# Side-chain substitutions in a nanobody against a UPF0033 domain

The target is a UPF0033 domain-containing protein from Gammaproteobacteria.

Target sequence: MECDIELDATGLLCPEPVMLLHEKMPDMESGAVLKVRATDPSTTRDIPQFCRFLGHTLLEQHEEDKAFIYFIQKA

Starting nanobody (numbered sequentially along the chain): QVQLQESGGGLVQAGGSLRLSCAASGNIHSITGIGWYRQAPGKEREFVAGILLGLPLYADSVKGRFTISRDNAKNTVYLQMNSLKPEDTAVYYCAAMLPHSDKLYWGQGTQVTVSS

Computed backbone of the complex, before any changes:
Amino acid sequence: MECDIELDATGLLCPEPVMLLHEKMPDMESGAVLKVRATDPSTTRDIPQFCRFLGHTLLEQHEEDKAFIYFIQKA
Amino acid sequence: QVQLQESGGGLVQAGGSLRLSCAASGNIHSITGIGWYRQAPGKEREFVAGILLGLPLYADSVKGRFTISRDNAKNTVYLQMNSLKPEDTAVYYCAAMLPHSDKLYWGQGTQVTVSS
């Protein structure tokens, strides 16, 4: 999937990946797509919840090379 | 099985302050997020401020003016709204999120009106 910006959240633990998302996403234009790479299994719950709470769209979620990958479209 | 009761809305002049309260009851130990949304006439409901995973989160339009806080002993979330503007006029809804729910749980809303 294509993205406009990438974010490396590997090595971060709950709640730091969500904190990093919230700090970065205000810089993005509406409709832009962020690719997030994370290693904490908690992100499989936390990032979908962040998206639902803030109104962003979780376009895709999958695992790759012992990491969790998310594509988030800013509302 | 979560009940939310908002209070604290009202009419205030621009530049003024209000404090909203949202009391949660029922199966509250499973709540992962709780916060405030607002809906102005003719607009979609939008996120204002909330606490998710213990983190306070704010919409850009209210950052620096609004402060969210939680009193765990009372299971109540507060929204302190300072430097209010006419564009803050809306019905404010408390909402809670559970870990395994596809939906937010909503309160009935409280009206905030900011006159110029």

All structures and binding effects described here are computed, not measured.

## L52F, L55E, L57A and Y58P

These substitutions fall in the nanobody's CDR2. Leu52 packs against target Phe50 and Phe53, and Leu55 against target Pro15, Val18 and Met19. Leu57 touches target His22, to which Tyr58 makes a backbone hydrogen bond.

Predicted affinity decreases sharply, and no reliable complex emerges. Placing a charge on a nonpolar patch while shortening Leu57 may be costly, but the four effects cannot be separated.

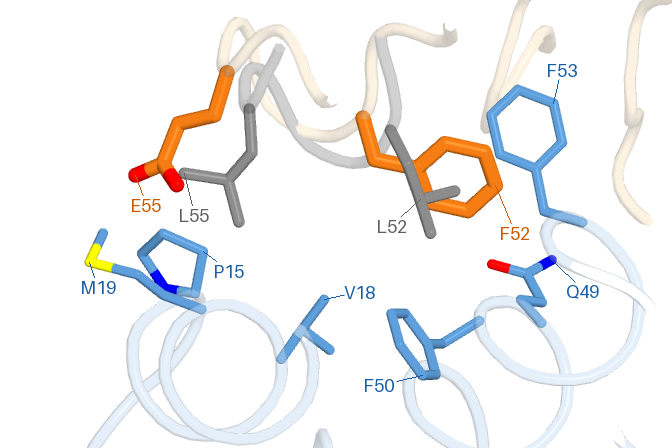
L52F and L55E are overlaid on the parent's pose near target Pro15, Val18, Met19, Phe50 and Phe53, with old side chains gray, new ones orange and target residues blue. The close-ups each come from a single predicted structure, whose polar contacts are dashed; a bond that most other predictions lack is treated as absent in the text.

## L53Y and L55W

Two CDR2 leucines become aromatic: Leu53, which contacts target Asp46, and Leu55, which covers target Pro15, Val18 and Met19.

The mutant underperforms in silico. Tyr53 reaches target Arg45, Asp46 and Gln49, hydrogen-bonding to the last, while Trp55 lies against target Cys14 and Pro15. The new contacts probably fail to repay the lost packing on Val18 and Met19.

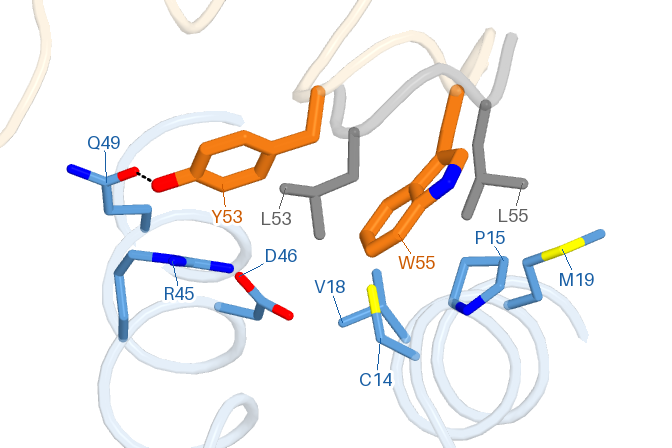
L53Y and L55W are shown with target Cys14, Pro15, Val18, Met19, Arg45, Asp46 and Gln49.

## L57V and Y58P

Nanobody Leu57 and Tyr58 both engage target His22, through side chain and backbone respectively.

The pair is computed to be strongly unfavorable. Both His22 contacts survive and nanobody Leu104 gains target Phe53, although Leu55 loses target Val18. These shifts hardly explain so large a penalty; valine's shorter reach or proline's rigidity may contribute.

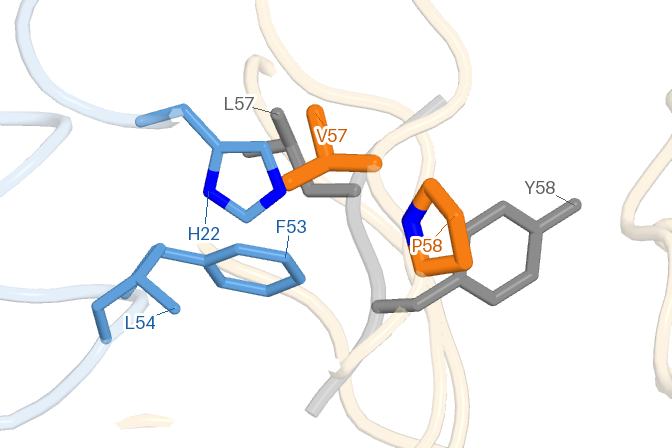
L57V and Y58P are shown beside target His22, Phe53 and Leu54.

## G33R and L57P

Gly33 in CDR1 only grazes target Phe53, while Leu57 rests on target His22.

This mutant falls far below the parent sequence in silico and has no dependable binding mode. Arginine may be too large for the space beside Phe53, and proline could distort CDR2.

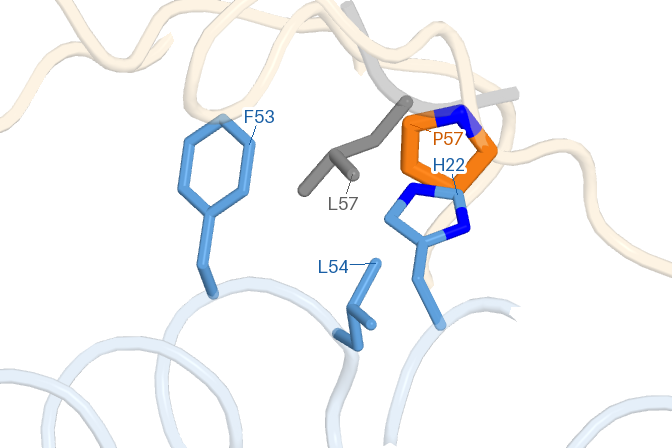
L57P is shown with target His22, Phe53 and Leu54.

## G33A and D102E

Gly33 makes marginal contact with target Phe53, as does CDR3 Asp102 with target Arg52.

Predicted affinity increases, and the mutant becomes the parent sequence. Ala33 now packs against Phe53, whereas Glu102 remains peripheral. Nanobody Leu52 trades target Phe53 for Gln49, and Leu53 picks up target Pro15. The added methyl group plausibly fills a small gap, though its effect is not isolated.

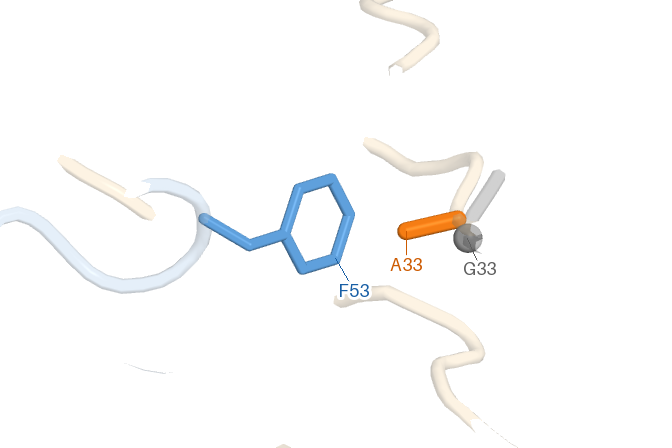
G33A is shown next to target Phe53.

## G50L and L57D

In CDR2, Gly50 sits at the edge of target Phe53, and Leu57 now contacts target His22 and Phe50.

The substitutions are computed to be highly unfavorable, leaving the complex poorly defined. Leucine may crowd the interface, and aspartate would be costly to bury against aromatic rings.

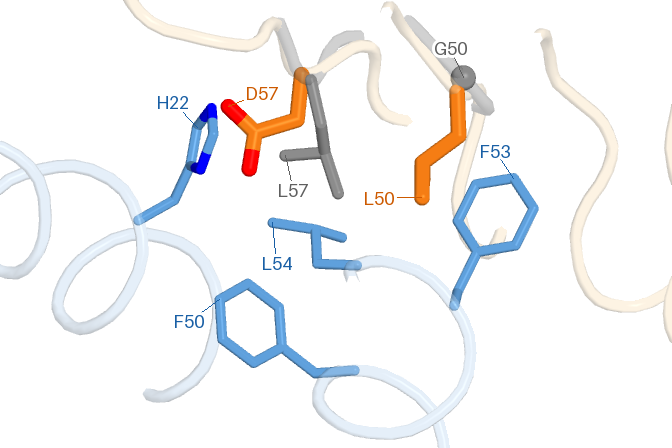
L57D and G50L are overlaid on the parent's pose near target His22, Phe50, Phe53 and Leu54.

## I34M and M97L

Ile34 in CDR1 has little contact with target Phe53. Met97 in CDR3 packs against target Gln49, Arg52 and Phe53.

The mutant outperforms the parent sequence in silico and replaces it. Leu97 keeps all three partners, and Met34 stays marginal. Nanobody Thr32 gains packing on target Gln49, Phe47 reaches target His22, and Tyr37 hydrogen-bonds to the backbone of target Leu54. Nanobody Leu55 loses target Pro15, and Asp60 loses a salt bridge to target Lys74. Leucine may fill the site with less flexibility than methionine, although Met34 could also help.

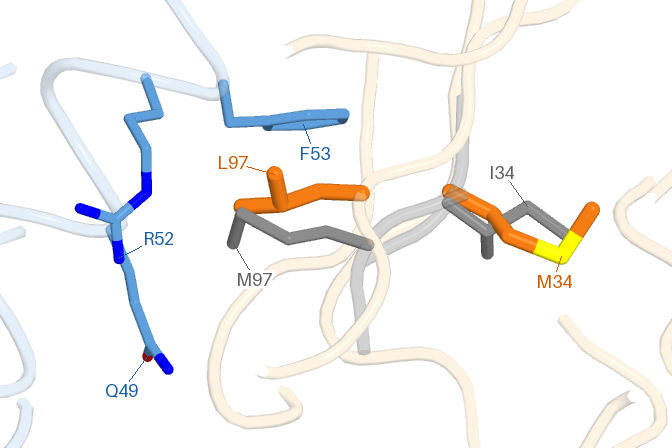
M97L and I34M are shown with target Gln49, Arg52 and Phe53.

## I51L, L53F, Y58F and A95G

Nanobody Ile51 and Ala95 only brush target Phe53. Leu53 contacts target Val18 and Asp46, and the Tyr58 backbone bonds to target His22.

Predicted affinity decreases. The new phenylalanine at 53 leaves Val18 and lies along target Arg45, Asp46 and Gln49. Phe58 keeps the backbone bond and Leu55 regains target Pro15, but Tyr37 loses its bond to target Leu54. As with L53Y, a ring may suit this polar patch poorly, or the changes at 51 and 95 may loosen the nanobody's own packing.

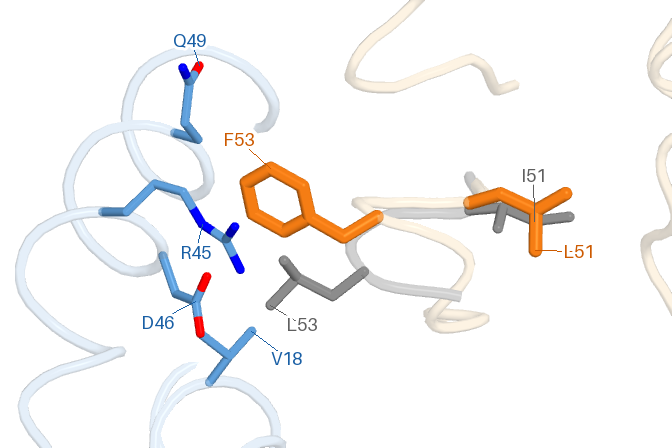
L53F and I51L are shown with target Val18, Arg45, Asp46 and Gln49.

## G50W and L104D

Nanobody Gly50 borders target Phe53, and CDR3 Leu104 packs against that ring.

The mutant underperforms severely in silico, with no trustworthy pose. Tryptophan probably cannot fit where glycine sits, and aspartate replaces a hydrophobic contact with a charge.

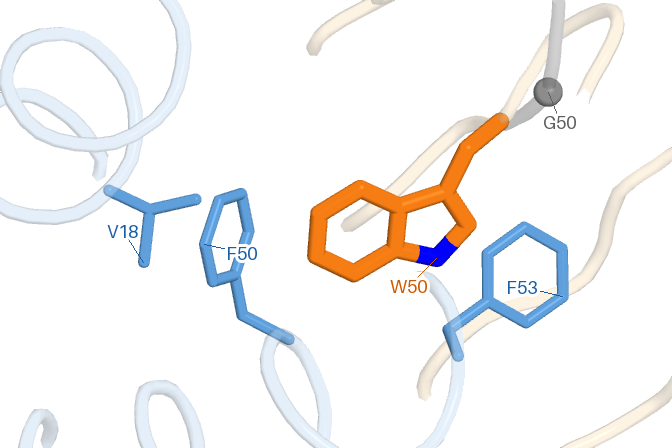
G50W is shown among target Val18, Phe50 and Phe53.

## T32V, L53G, P99E and S101E

Thr32 in CDR1 touches target Gln49, and Leu53 touches target Val18 and Asp46. In CDR3, Pro99 has no persistent partner, while Ser101 makes a backbone hydrogen bond to target Arg52.

The combination is computed to be favorable and becomes the parent sequence. Val32 retains Gln49, Gly53 and Glu99 make no lasting contact, and Glu101 only skims Arg52. Nanobody Glu102, however, now packs against Arg52 and forms a salt bridge with it. Leu55 recovers target Pro15, while Tyr37 loses its bond to target Leu54. Glycine may let CDR2 settle, and a more acidic CDR3 may complement Arg52, but no single substitution can be credited.

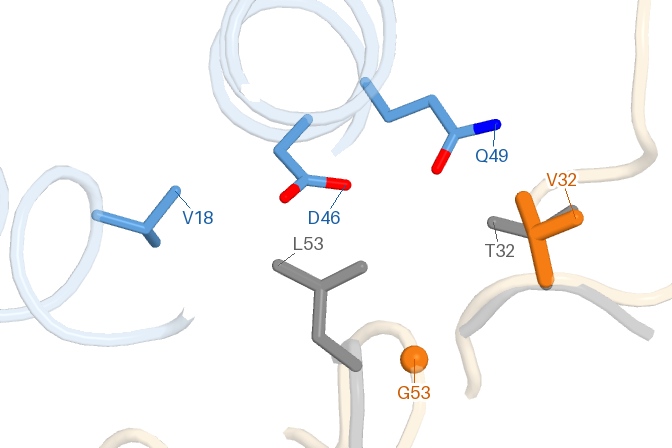
L53G and T32V are shown with target Val18, Asp46 and Gln49.

## Y58F and E102Q

Nanobody Tyr58 bonds through its backbone to target His22, and Glu102 pairs with target Arg52.

Predicted affinity is essentially unchanged, so the parent sequence stays. Phe58 preserves the bond, suggesting that the hydroxyl is dispensable. Gln102 still packs on Arg52 without the salt bridge, and a new backbone hydrogen bond from nanobody Glu101 to Arg52 may compensate.

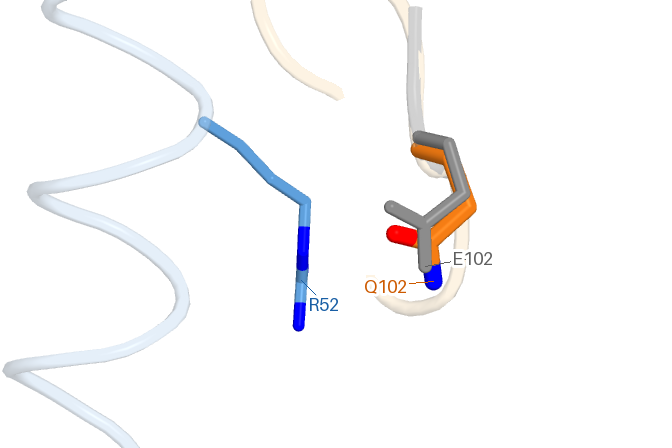
E102Q is shown beside target Arg52.

## L57S and L97N

Nanobody Leu57 lies against target His22 and Phe50, and Leu97 against target Gln49, Arg52 and Phe53.

Predicted affinity drops steeply, and the model finds no convincing complex. Both replacements are polar, which likely strips hydrophobic packing from two parts of the interface at once.

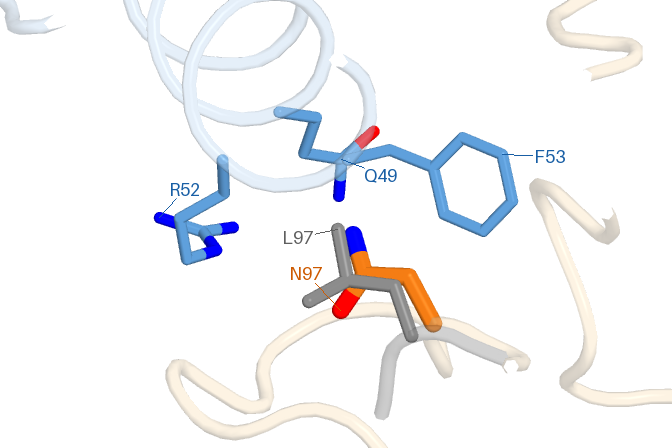
L97N is shown with target Gln49, Arg52 and Phe53.

## V32W, L57I, A95G and E102N

In the nanobody, Val32 contacts target Gln49, Leu57 spans target His22 and Phe50, Ala95 grazes target Phe53, and Glu102 pairs with target Arg52.

The mutant underperforms by a wide margin in silico. Trp32 spreads over target Arg45, Asp46, Gln49 and Phe50 and hydrogen-bonds to Asp46, but Ile57 loses Phe50 and Asn102 lacks the salt bridge. Nanobody Leu52 shifts from target Gln49 toward Phe53 and Leu54, while Phe47 and Leu55 lose target His22 and Pro15, respectively. The bulky indole may displace the binder, showing that added contacts need not mean a better fit.

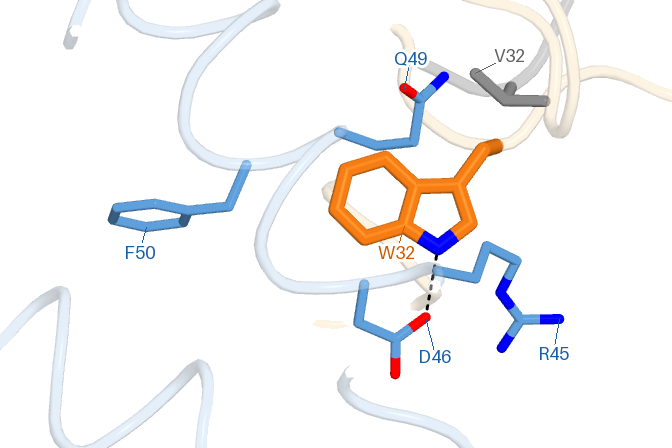
V32W is shown against target Arg45, Asp46, Gln49 and Phe50.

## G50S, L57Y, Y58H and L104Y

Nanobody Gly50 and Leu104 flank target Phe53. Leu57 packs on target His22 and Phe50, and Tyr58 bonds to His22.

The set is computed to be very unfavorable, and the binding mode is unresolved. Larger side chains at 50, 57 and 104 may overfill the space around the target's rings.

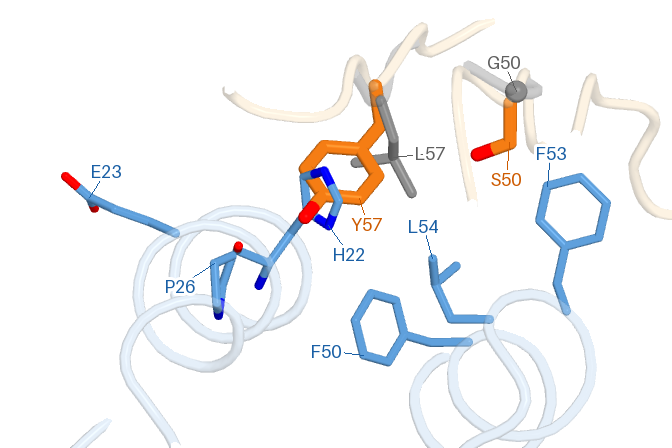
L57Y and G50S are overlaid on the parent's pose near target His22, Phe50, Phe53 and Leu54.

## L97T and E102W

In CDR3, Leu97 contacts target Gln49, Arg52 and Phe53, and Glu102 forms the salt bridge to Arg52.

A large decrease in predicted affinity follows, without a credible pose. Since glutamine is tolerated at 102, charge loss alone is an unlikely cause. Threonine's short, polar side chain or tryptophan's bulk is more plausible.

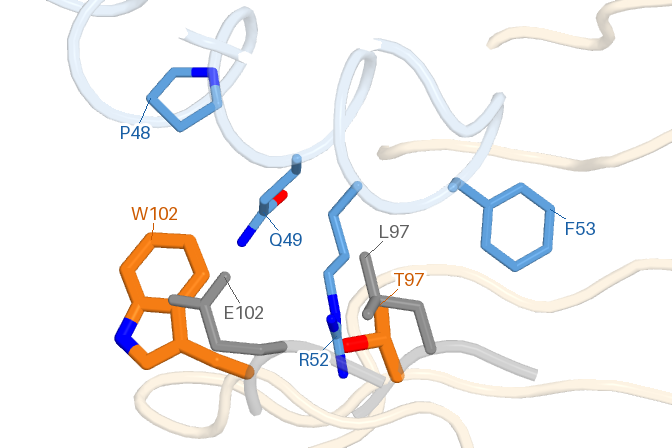
L97T and E102W are shown with target Pro48, Gln49, Arg52 and Phe53.

## M34V and E102Q

Nanobody Met34 is peripheral to target Phe53, while Glu102 engages target Arg52.

The mutant performs on a par with the parent sequence in silico and is not adopted. Val34 remains peripheral. Gln102 again keeps the packing as the Glu101 backbone bonds to Arg52, supporting the view that the salt bridge is replaceable.

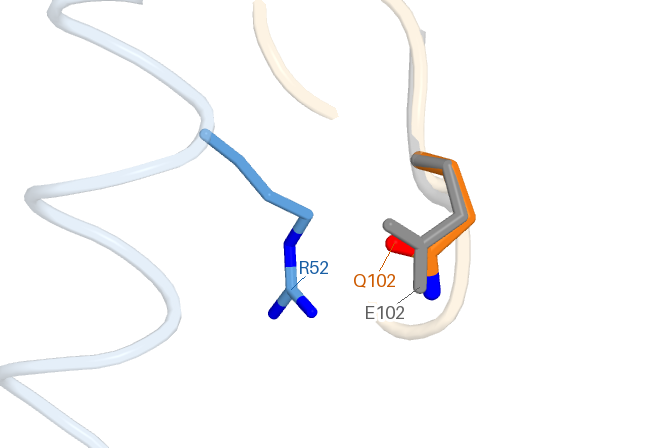
E102Q is shown with target Arg52.

## V32A, I51P, L52E and L97R

Nanobody Val32 touches target Gln49, and Ile51 skims target Phe53. Leu52 packs on target Gln49 and Phe50, and Leu97 on target Gln49, Arg52 and Phe53.

Predicted affinity decreases greatly, and no pose is well supported. Two hydrophobic contacts become charged, with Arg97 potentially repelled by target Arg52, and proline may disrupt the strand leading into CDR2.

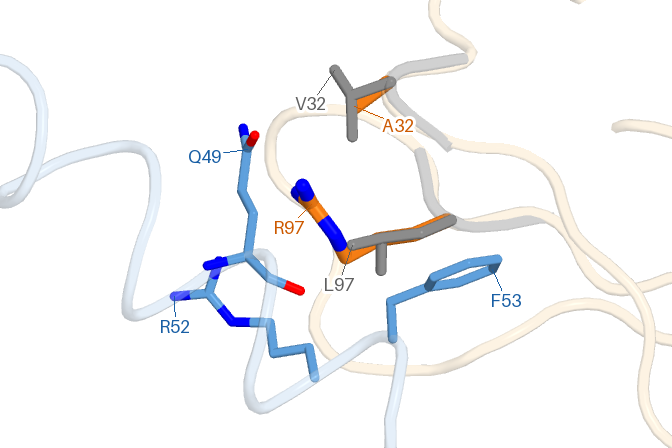
L97R and V32A are overlaid on the parent's pose near target Gln49, Arg52 and Phe53.

## The resulting design

The best design carries T32V, G33A, I34M, L53G, M97L, P99E, S101E and D102E. It far outperforms the starting nanobody in silico, and its interface is modelled with confidence.

Final sequence: QVQLQESGGGLVQAGGSLRLSCAASGNIHSIVAMGWYRQAPGKEREFVAGILGGLPLYADSVKGRFTISRDNAKNTVYLQMNSLKPEDTAVYYCAALLEHEEKLYWGQGTQVTVSS

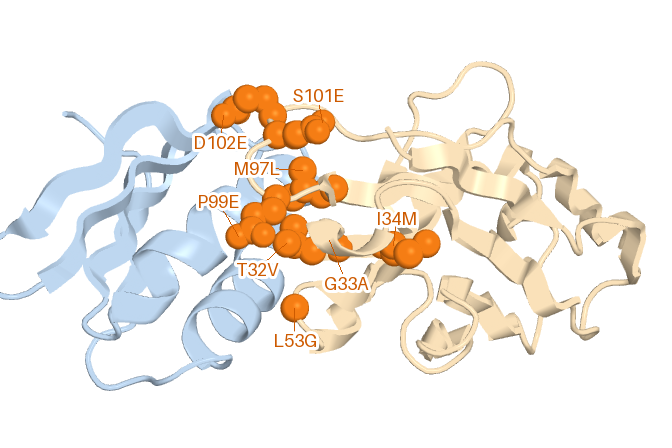
The final complex is shown with the target pale blue, the nanobody pale orange and side chains that differ from the start as orange spheres.

## What the target asks of a binder

The predictions favor close, nonpolar packing around target Phe53, supplied by nanobody Ala33, Phe47, Leu97 and Leu104, with Tyr37 hydrogen-bonding to that residue's backbone. CDR2 extends the surface with Leu52 on target Gln49 and Phe50, Leu55 on target Pro15, Val18 and Met19, and Leu57 on target His22 and Phe50. Every mutant that replaces Leu57 or Gly50 fares much worse in silico, though always alongside other substitutions.

Modest side chains are favored near target Asp46 and Gln49, with valine at nanobody position 32 and glycine at 53. The edges appear more permissive: position 58 bonds to target His22 through its backbone and accepts tyrosine or phenylalanine, and position 102 meets target Arg52 about equally well with glutamate or glutamine. The predictions argue against polar or charged replacements for the contacting leucines, bulky groups at 32, 33, 50 and 53, and proline at 51, 57 or 58.